# Redesigning an antibody Fv against a glyoxalase

The target is a glyoxalase from Propionibacteriales.

Target sequence: MNQVVHFEIVGADAARLQAYYAELFGWTYAVGDAVSPEVAAPGTYGFVQAGLNGGVAGGDSARTVIYVGVDDVGLALGHAERLGGKRVFGPLGTPGQLVIGQFTDPAGNLIGVAGSK

Starting antibody Fv, numbered sequentially along each chain (H: heavy, L: light): VH: DVQLQESGPSLVKPSQTLSLTCSVTGDSISNSSWSWIRKFPGNRLEYMGYVGGFGFISYNPSLKSRISITRDTSKNQYYLDLNSVTTEDTATYYCANNMLRYWGQGTLVTVSA VL: DIVLTQSPATLSVTPGNSVSLSCRASQSVARALHWYQQKSHESPRLLIKAMSTRVSGIPSRFSGSGSGTDFTLSINSVETEDFGMYFCQQGLGGPWTFGGGTKLEIK

Every structure and every binding outcome described here comes from computation, not from an experiment.

1. The first mutant combines three heavy-chain substitutions, H:S33F/H:I57N/H:R101G, and is a better predicted binder than the starting design. H:S33, in CDR-H1, hydrogen-bonds to target Q49. H:F33 instead lies against F47, Q49 and N53 and bonds to Q49 through its backbone. In CDR-H2, H:I57 has no steady contact and H:N57 only grazes G32; in CDR-H3, position 101 is free of steady contact before and after. The added aromatic surface at H:33 may help, but the three changes are not separated. All three carry forward in the current lead.

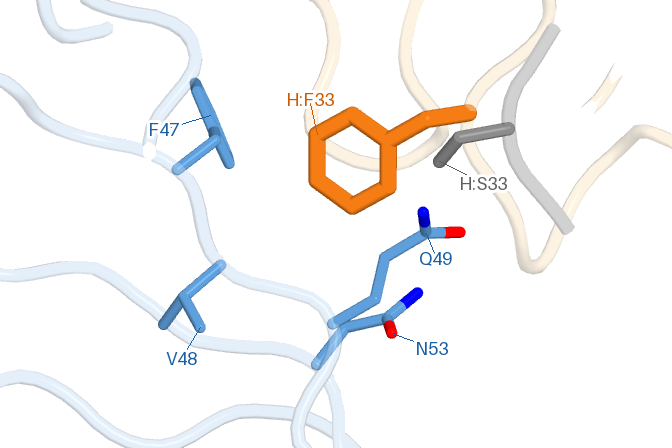
Close-up of H:S33F with target residues F47, V48, Q49 and N53; the old side chain is gray, the new one orange and the target blue. Each close-up shows one of several predicted models, with close polar atoms joined by dashes; the text counts only contacts that most of the models share.

2. L:R31T, in CDR-L1, is predicted to destabilize the complex severely, so the current lead stands. The L:R31 side chain hydrogen-bonds to the backbone of target E23 and L24 and lies against E23 and G26. With L:T31, the model can no longer place this residue with confidence. The likely reason is that threonine is short and uncharged, a poor replacement for a long, positive side chain beside the acidic E23.

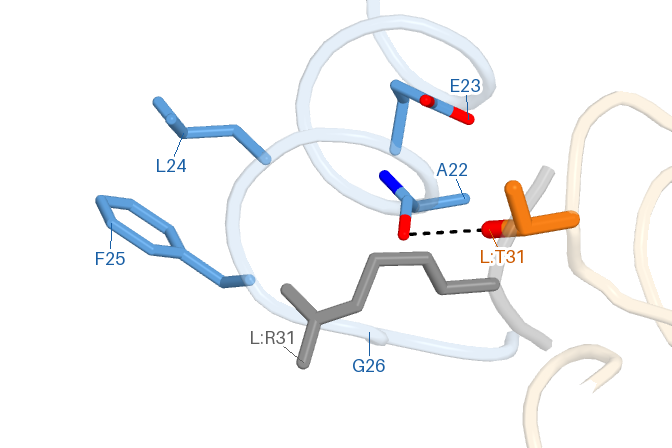
Close-up of L:R31T with target residues A22, E23, L24, F25 and G26.

3. H:F54T, in CDR-H2, is a poorer predicted binder than the current lead and is not kept. H:F54 sits among target H6, Y67, L98, I100 and A114, a largely hydrophobic patch. H:T54 makes only slight contact with Q97 and L98, and neighboring H:F56 loses its contact with V35. Threonine is probably too small and too polar to fill the space the phenyl ring occupies.

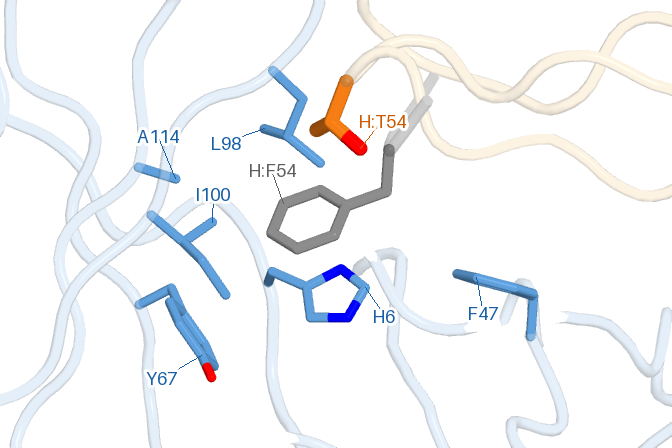
Close-up of H:F54T with target residues H6, F47, Y67, L98, I100 and A114.

4. The double mutant L:A30N/L:W96Y weakens the modelled interaction drastically, and the current lead is unchanged. L:A30, in CDR-L1, lies against target A22 and E23. L:W96, in CDR-L3, covers T28, Y29 and A30, and its side chain hydrogen-bonds to the backbone of Y29. Neither replacement is placed confidently. Tyrosine offers less aromatic surface than tryptophan, which may matter, but this mutant cannot divide the loss between the two sites.

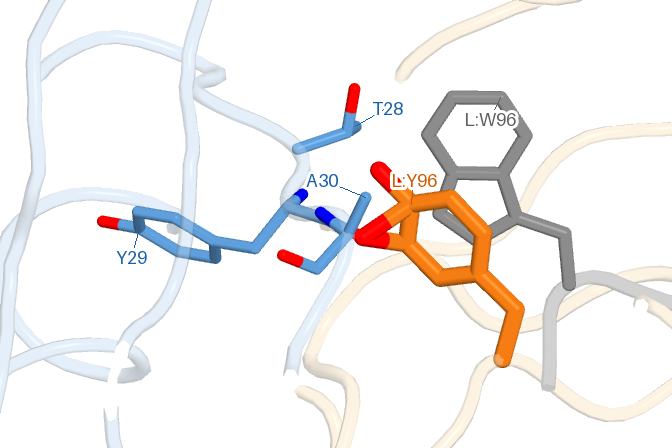
Close-up of L:W96Y with target residues T28, Y29 and A30.

5. L:A30L is tested alone, and it too is a far poorer predicted binder; the current lead remains. The alanine's modest contact with target A22 and E23 is replaced by a leucine that the model cannot position reliably. Since leucine is hydrophobic, polarity is not the issue here. Its size is the likelier problem, which suggests there is little spare room at this site.

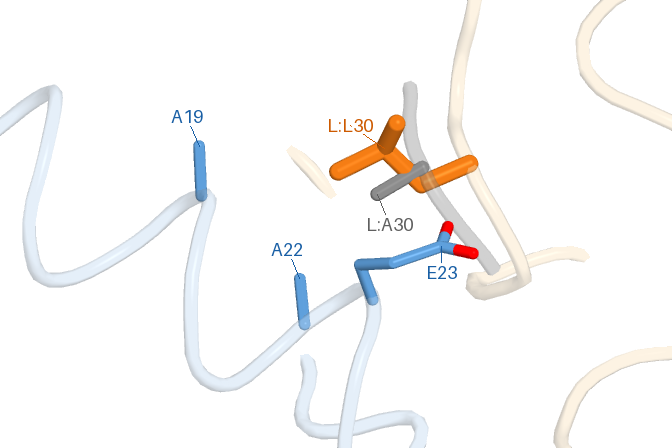
Close-up of L:A30L with target residues A19, A22 and E23.

6. H:F33S/H:Y50T restores the starting serine at H:33 and changes a CDR-H2 tyrosine, and the modelled interaction gets stronger. H:S33 keeps contact with target F47 and regains a side-chain hydrogen bond to Q49, giving up N53. H:Y50 lies against A30 and F47, whereas H:T50 only brushes A30. Meanwhile H:F56 shifts from A34 and V35 to A30, V31 and G32. Perhaps the smaller side chains leave H:F56 more room, though the pair is not separated. Both substitutions enter the current lead.

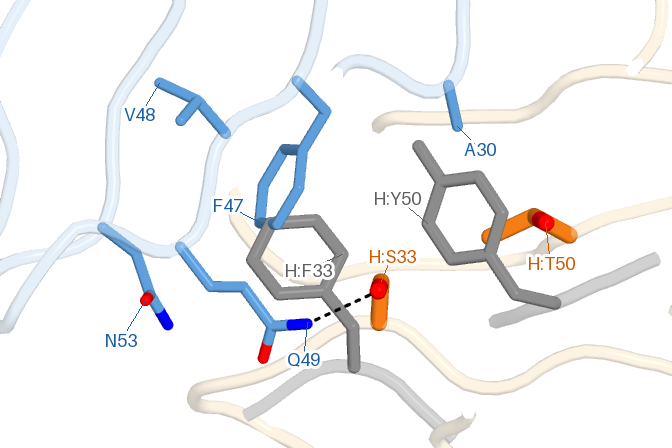
Close-up of H:F33S and H:Y50T with target residues A30, F47, V48, Q49 and N53.

7. H:F54L/L:R31T is predicted to destabilize the complex strongly, and the current lead holds. H:L54 keeps only H6 from the five target residues that H:F54 touches. L:T31 now gets a confident position and hydrogen-bonds to the backbone of A22, but it lacks the arginine's contacts with E23, L24 and G26. H:N97 also loses a hydrogen bond to Q49. L:R31T alone is already very costly, so the leucine's own share stays unknown.

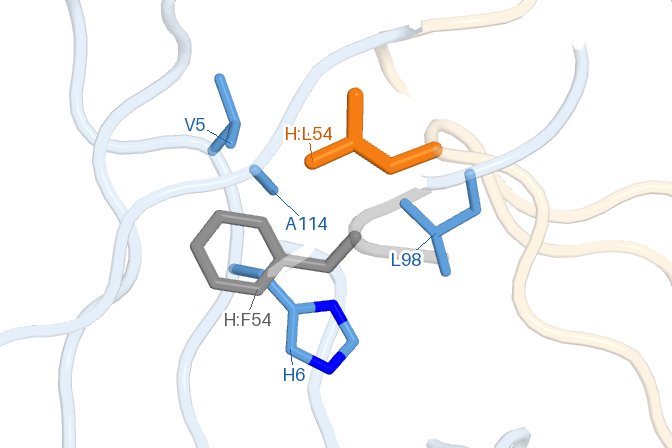
Close-up of H:F54L with target residues V5, H6, L98 and A114, the old binder laid onto the new pose.

8. H:F54D/L:L92F is a much poorer predicted binder than the current lead, which is retained. The whole pose shifts. H:D54 hydrogen-bonds to target H6 and sits near V5 and N53, but leaves Y67, L98, I100 and A114. In CDR-L3, L:L92 touches Q18, A19, A22 and Y29, while L:F92 keeps only A19. A negative charge is presumably a bad match for the hydrophobic patch, although the two changes cannot be judged apart.

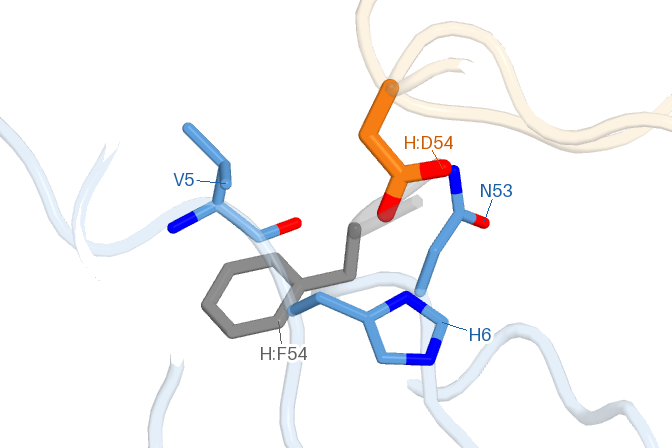
Close-up of H:F54D with target residues V5, H6 and N53, the old binder laid onto the new pose.

9. H:F54Q, a single substitution, weakens the modelled interaction, and the current lead stays in place. Of the phenylalanine's neighbors, H:Q54 holds only target H6; Y67, L98, I100 and A114 are all lost. Glutamine is longer than threonine but still polar, so reach alone does not seem to replace a hydrophobic ring.

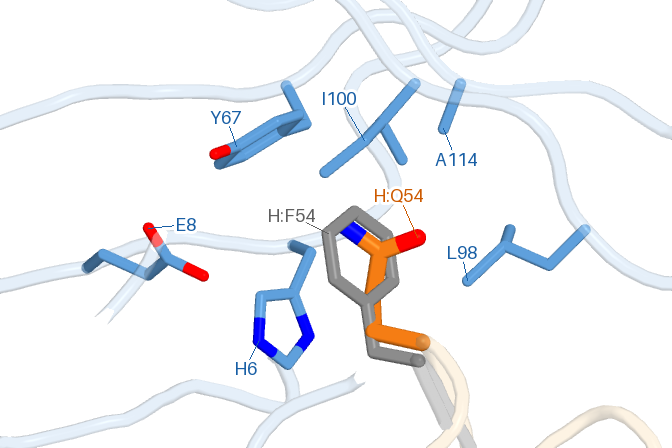
Close-up of H:F54Q with target residues H6, E8, Y67, L98, I100 and A114.

10. H:T50R/H:L100G is predicted to destabilize the complex badly and is dropped. In the current lead, H:T50 makes slight contact with target A30, and H:L100, in CDR-H3, lies against Q49. Neither new residue is placed with confidence. Arginine brings bulk and charge where a small residue sat, while glycine removes a side chain altogether; either could be responsible.

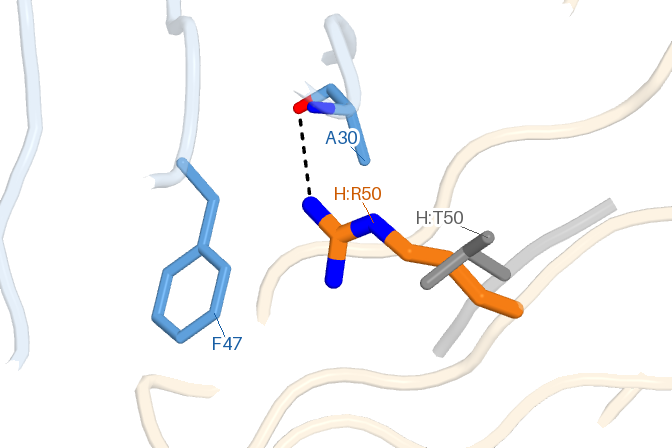
Close-up of H:T50R with target residues A30 and F47.

11. H:N57H/L:L92Y is a poorer predicted binder, leaving the current lead as it was. Position H:57 keeps its backbone-to-backbone hydrogen bond with target D33. L:Y92 still meets A19 and A22 but loses Q18 and Y29. The contact loss therefore falls on the light chain, where the bulkier, more polar tyrosine may fit less well than leucine, though H:N57H is not cleared.

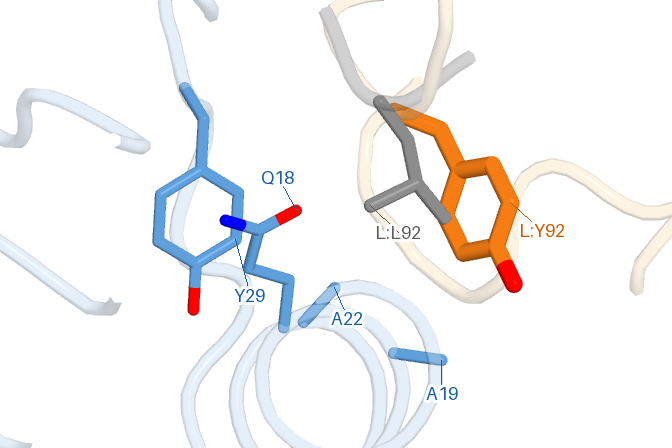
Close-up of L:L92Y with target residues Q18, A19, A22 and Y29.

12. H:N57I/H:S58G brings back the starting isoleucine at H:57 and changes its neighbor, and it is a better predicted binder. The backbone hydrogen bond between H:57 and target D33 survives. H:S58 gives up a side-chain hydrogen bond to the backbone of V31, and H:G58 merely skims V31 and G32. These contacts do not explain the gain. Both substitutions join the current lead.

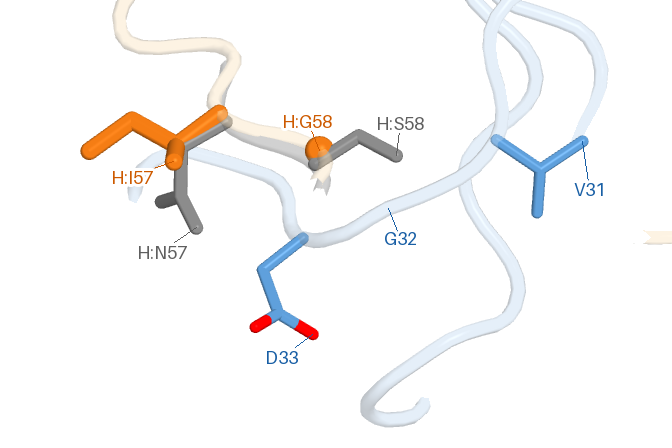
Close-up of H:N57I and H:S58G with target residues V31, G32 and D33.

13. H:S33T/H:G53S leaves predicted binding essentially unchanged, and the current lead is kept. H:T33 holds target F47 and the hydrogen bond to Q49, and adds packing against Q49. H:S53 gains a hydrogen bond to target N53, where H:G53 only grazes F47. In exchange, H:N31 loses its backbone hydrogen bond to N53 and H:L100 its contact with Q49. The gains and losses may simply offset each other.

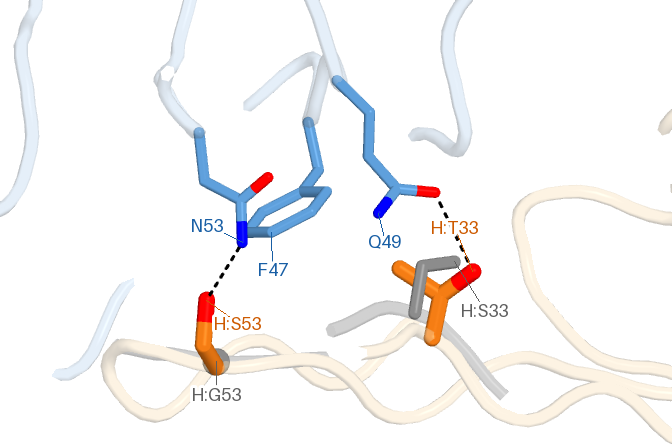
Close-up of H:S33T and H:G53S with target residues F47, Q49 and N53.

14. H:N31L/H:F54V/H:N97D weakens the modelled interaction greatly, so the current lead persists. H:L31 keeps its backbone hydrogen bond to target N53 and adds contact with V5. H:V54 reaches H6 and L98 but not Y67, I100 or A114. H:D97 loses a slight contact with Q49, and H:L100 also leaves Q49. Valine is hydrophobic but probably too small for this patch; the other two changes may contribute as well.

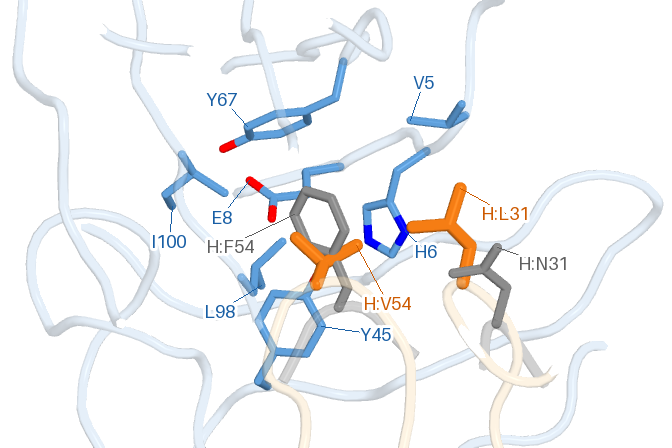
Close-up of H:F54V and H:N31L with target residues V5, H6, E8, Y45, Y67, L98 and I100.

15. H:G55Q, a lone CDR-H2 substitution, is predicted to stabilize the complex. H:G55 makes only slight contact with target D33, A34, V35 and L98. H:Q55 lies firmly against V35 and L98 and hydrogen-bonds to Q97, while H:S33 loses its side-chain hydrogen bond to Q49. The longer, polar side chain plausibly earns its place by pairing with the polar Q97. This mutant becomes the current lead.

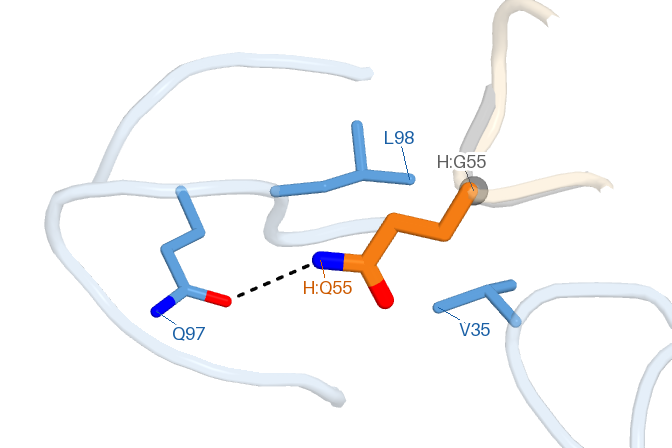
Close-up of H:G55Q with target residues V35, Q97 and L98.

16. H:S32N/H:T50I/L:A32D is a far poorer predicted binder and is not adopted. H:N32 keeps the hydrogen bond to target Q49, H:I50 still meets A30, and L:D32 gains a hydrogen bond to the backbone of Y29. Against that, H:L100 loses Q49 and L:A30 loses A22. Several contacts are gained, so the contacts do not account for so large a drop, nor does the mutant show which change causes it.

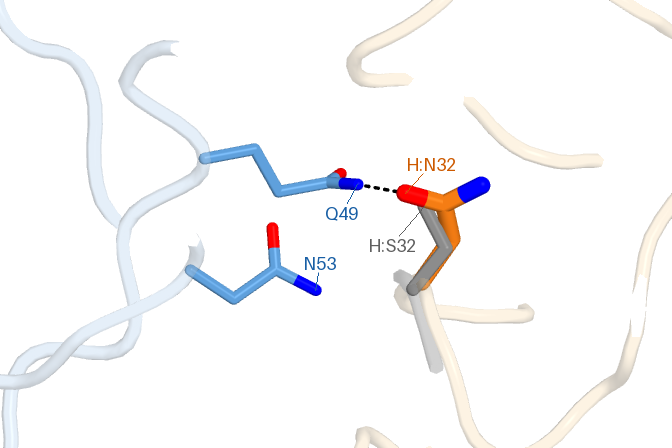
Close-up of H:S32N with target residues Q49 and N53.

The best design overall is therefore the H:G55Q mutant, a far better predicted binder than the starting Fv. It differs from the start by H:Y50T, H:G55Q, H:S58G and H:R101G.

Final design: VH: DVQLQESGPSLVKPSQTLSLTCSVTGDSISNSSWSWIRKFPGNRLEYMGTVGGFQFIGYNPSLKSRISITRDTSKNQYYLDLNSVTTEDTATYYCANNMLGYWGQGTLVTVSA VL: DIVLTQSPATLSVTPGNSVSLSCRASQSVARALHWYQQKSHESPRLLIKAMSTRVSGIPSRFSGSGSGTDFTLSINSVETEDFGMYFCQQGLGGPWTFGGGTKLEIK

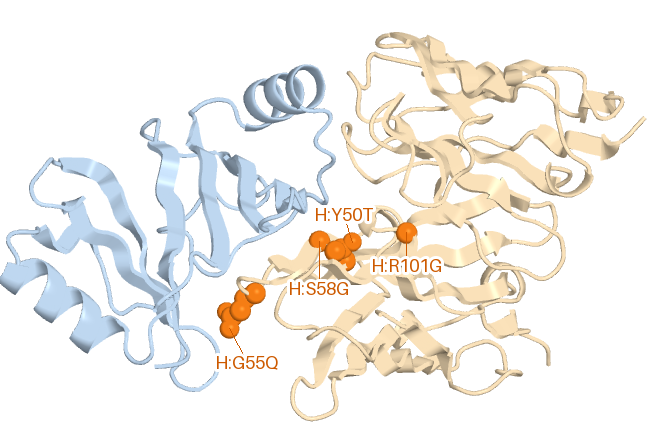
The whole final complex, with the target pale blue, the binder pale orange and the side chains that differ from the start shown as orange spheres.

**What this target wants from a binder**

The predictions favor a large hydrophobic ring at H:54, set among target H6, Y67, L98, I100 and A114. Threonine and glutamine each do worse there alone; leucine, valine and aspartate appear only in poorer combinations. Next to it, H:55 favors a glutamine that can reach Q97, V35 and L98.

On the light chain, L:31 calls for arginine beside E23, L24 and G26, since threonine is very costly. L:30 should stay small: leucine alone is severely unfavorable. Leucine at L:92 and tryptophan at L:96 look worth keeping near A19 and Y29, but their replacements were tested only alongside other changes.

Elsewhere the evidence is looser. H:33 tolerates serine, threonine or phenylalanine, and H:50 accepts threonine, while arginine and isoleucine there occur only in much poorer combinations. H:57 bonds to D33 through its backbone, so its side chain can vary without breaking that link. Above all, the predictions advise against putting small or polar residues at H:54, removing the arginine at L:31, or adding bulk at L:30.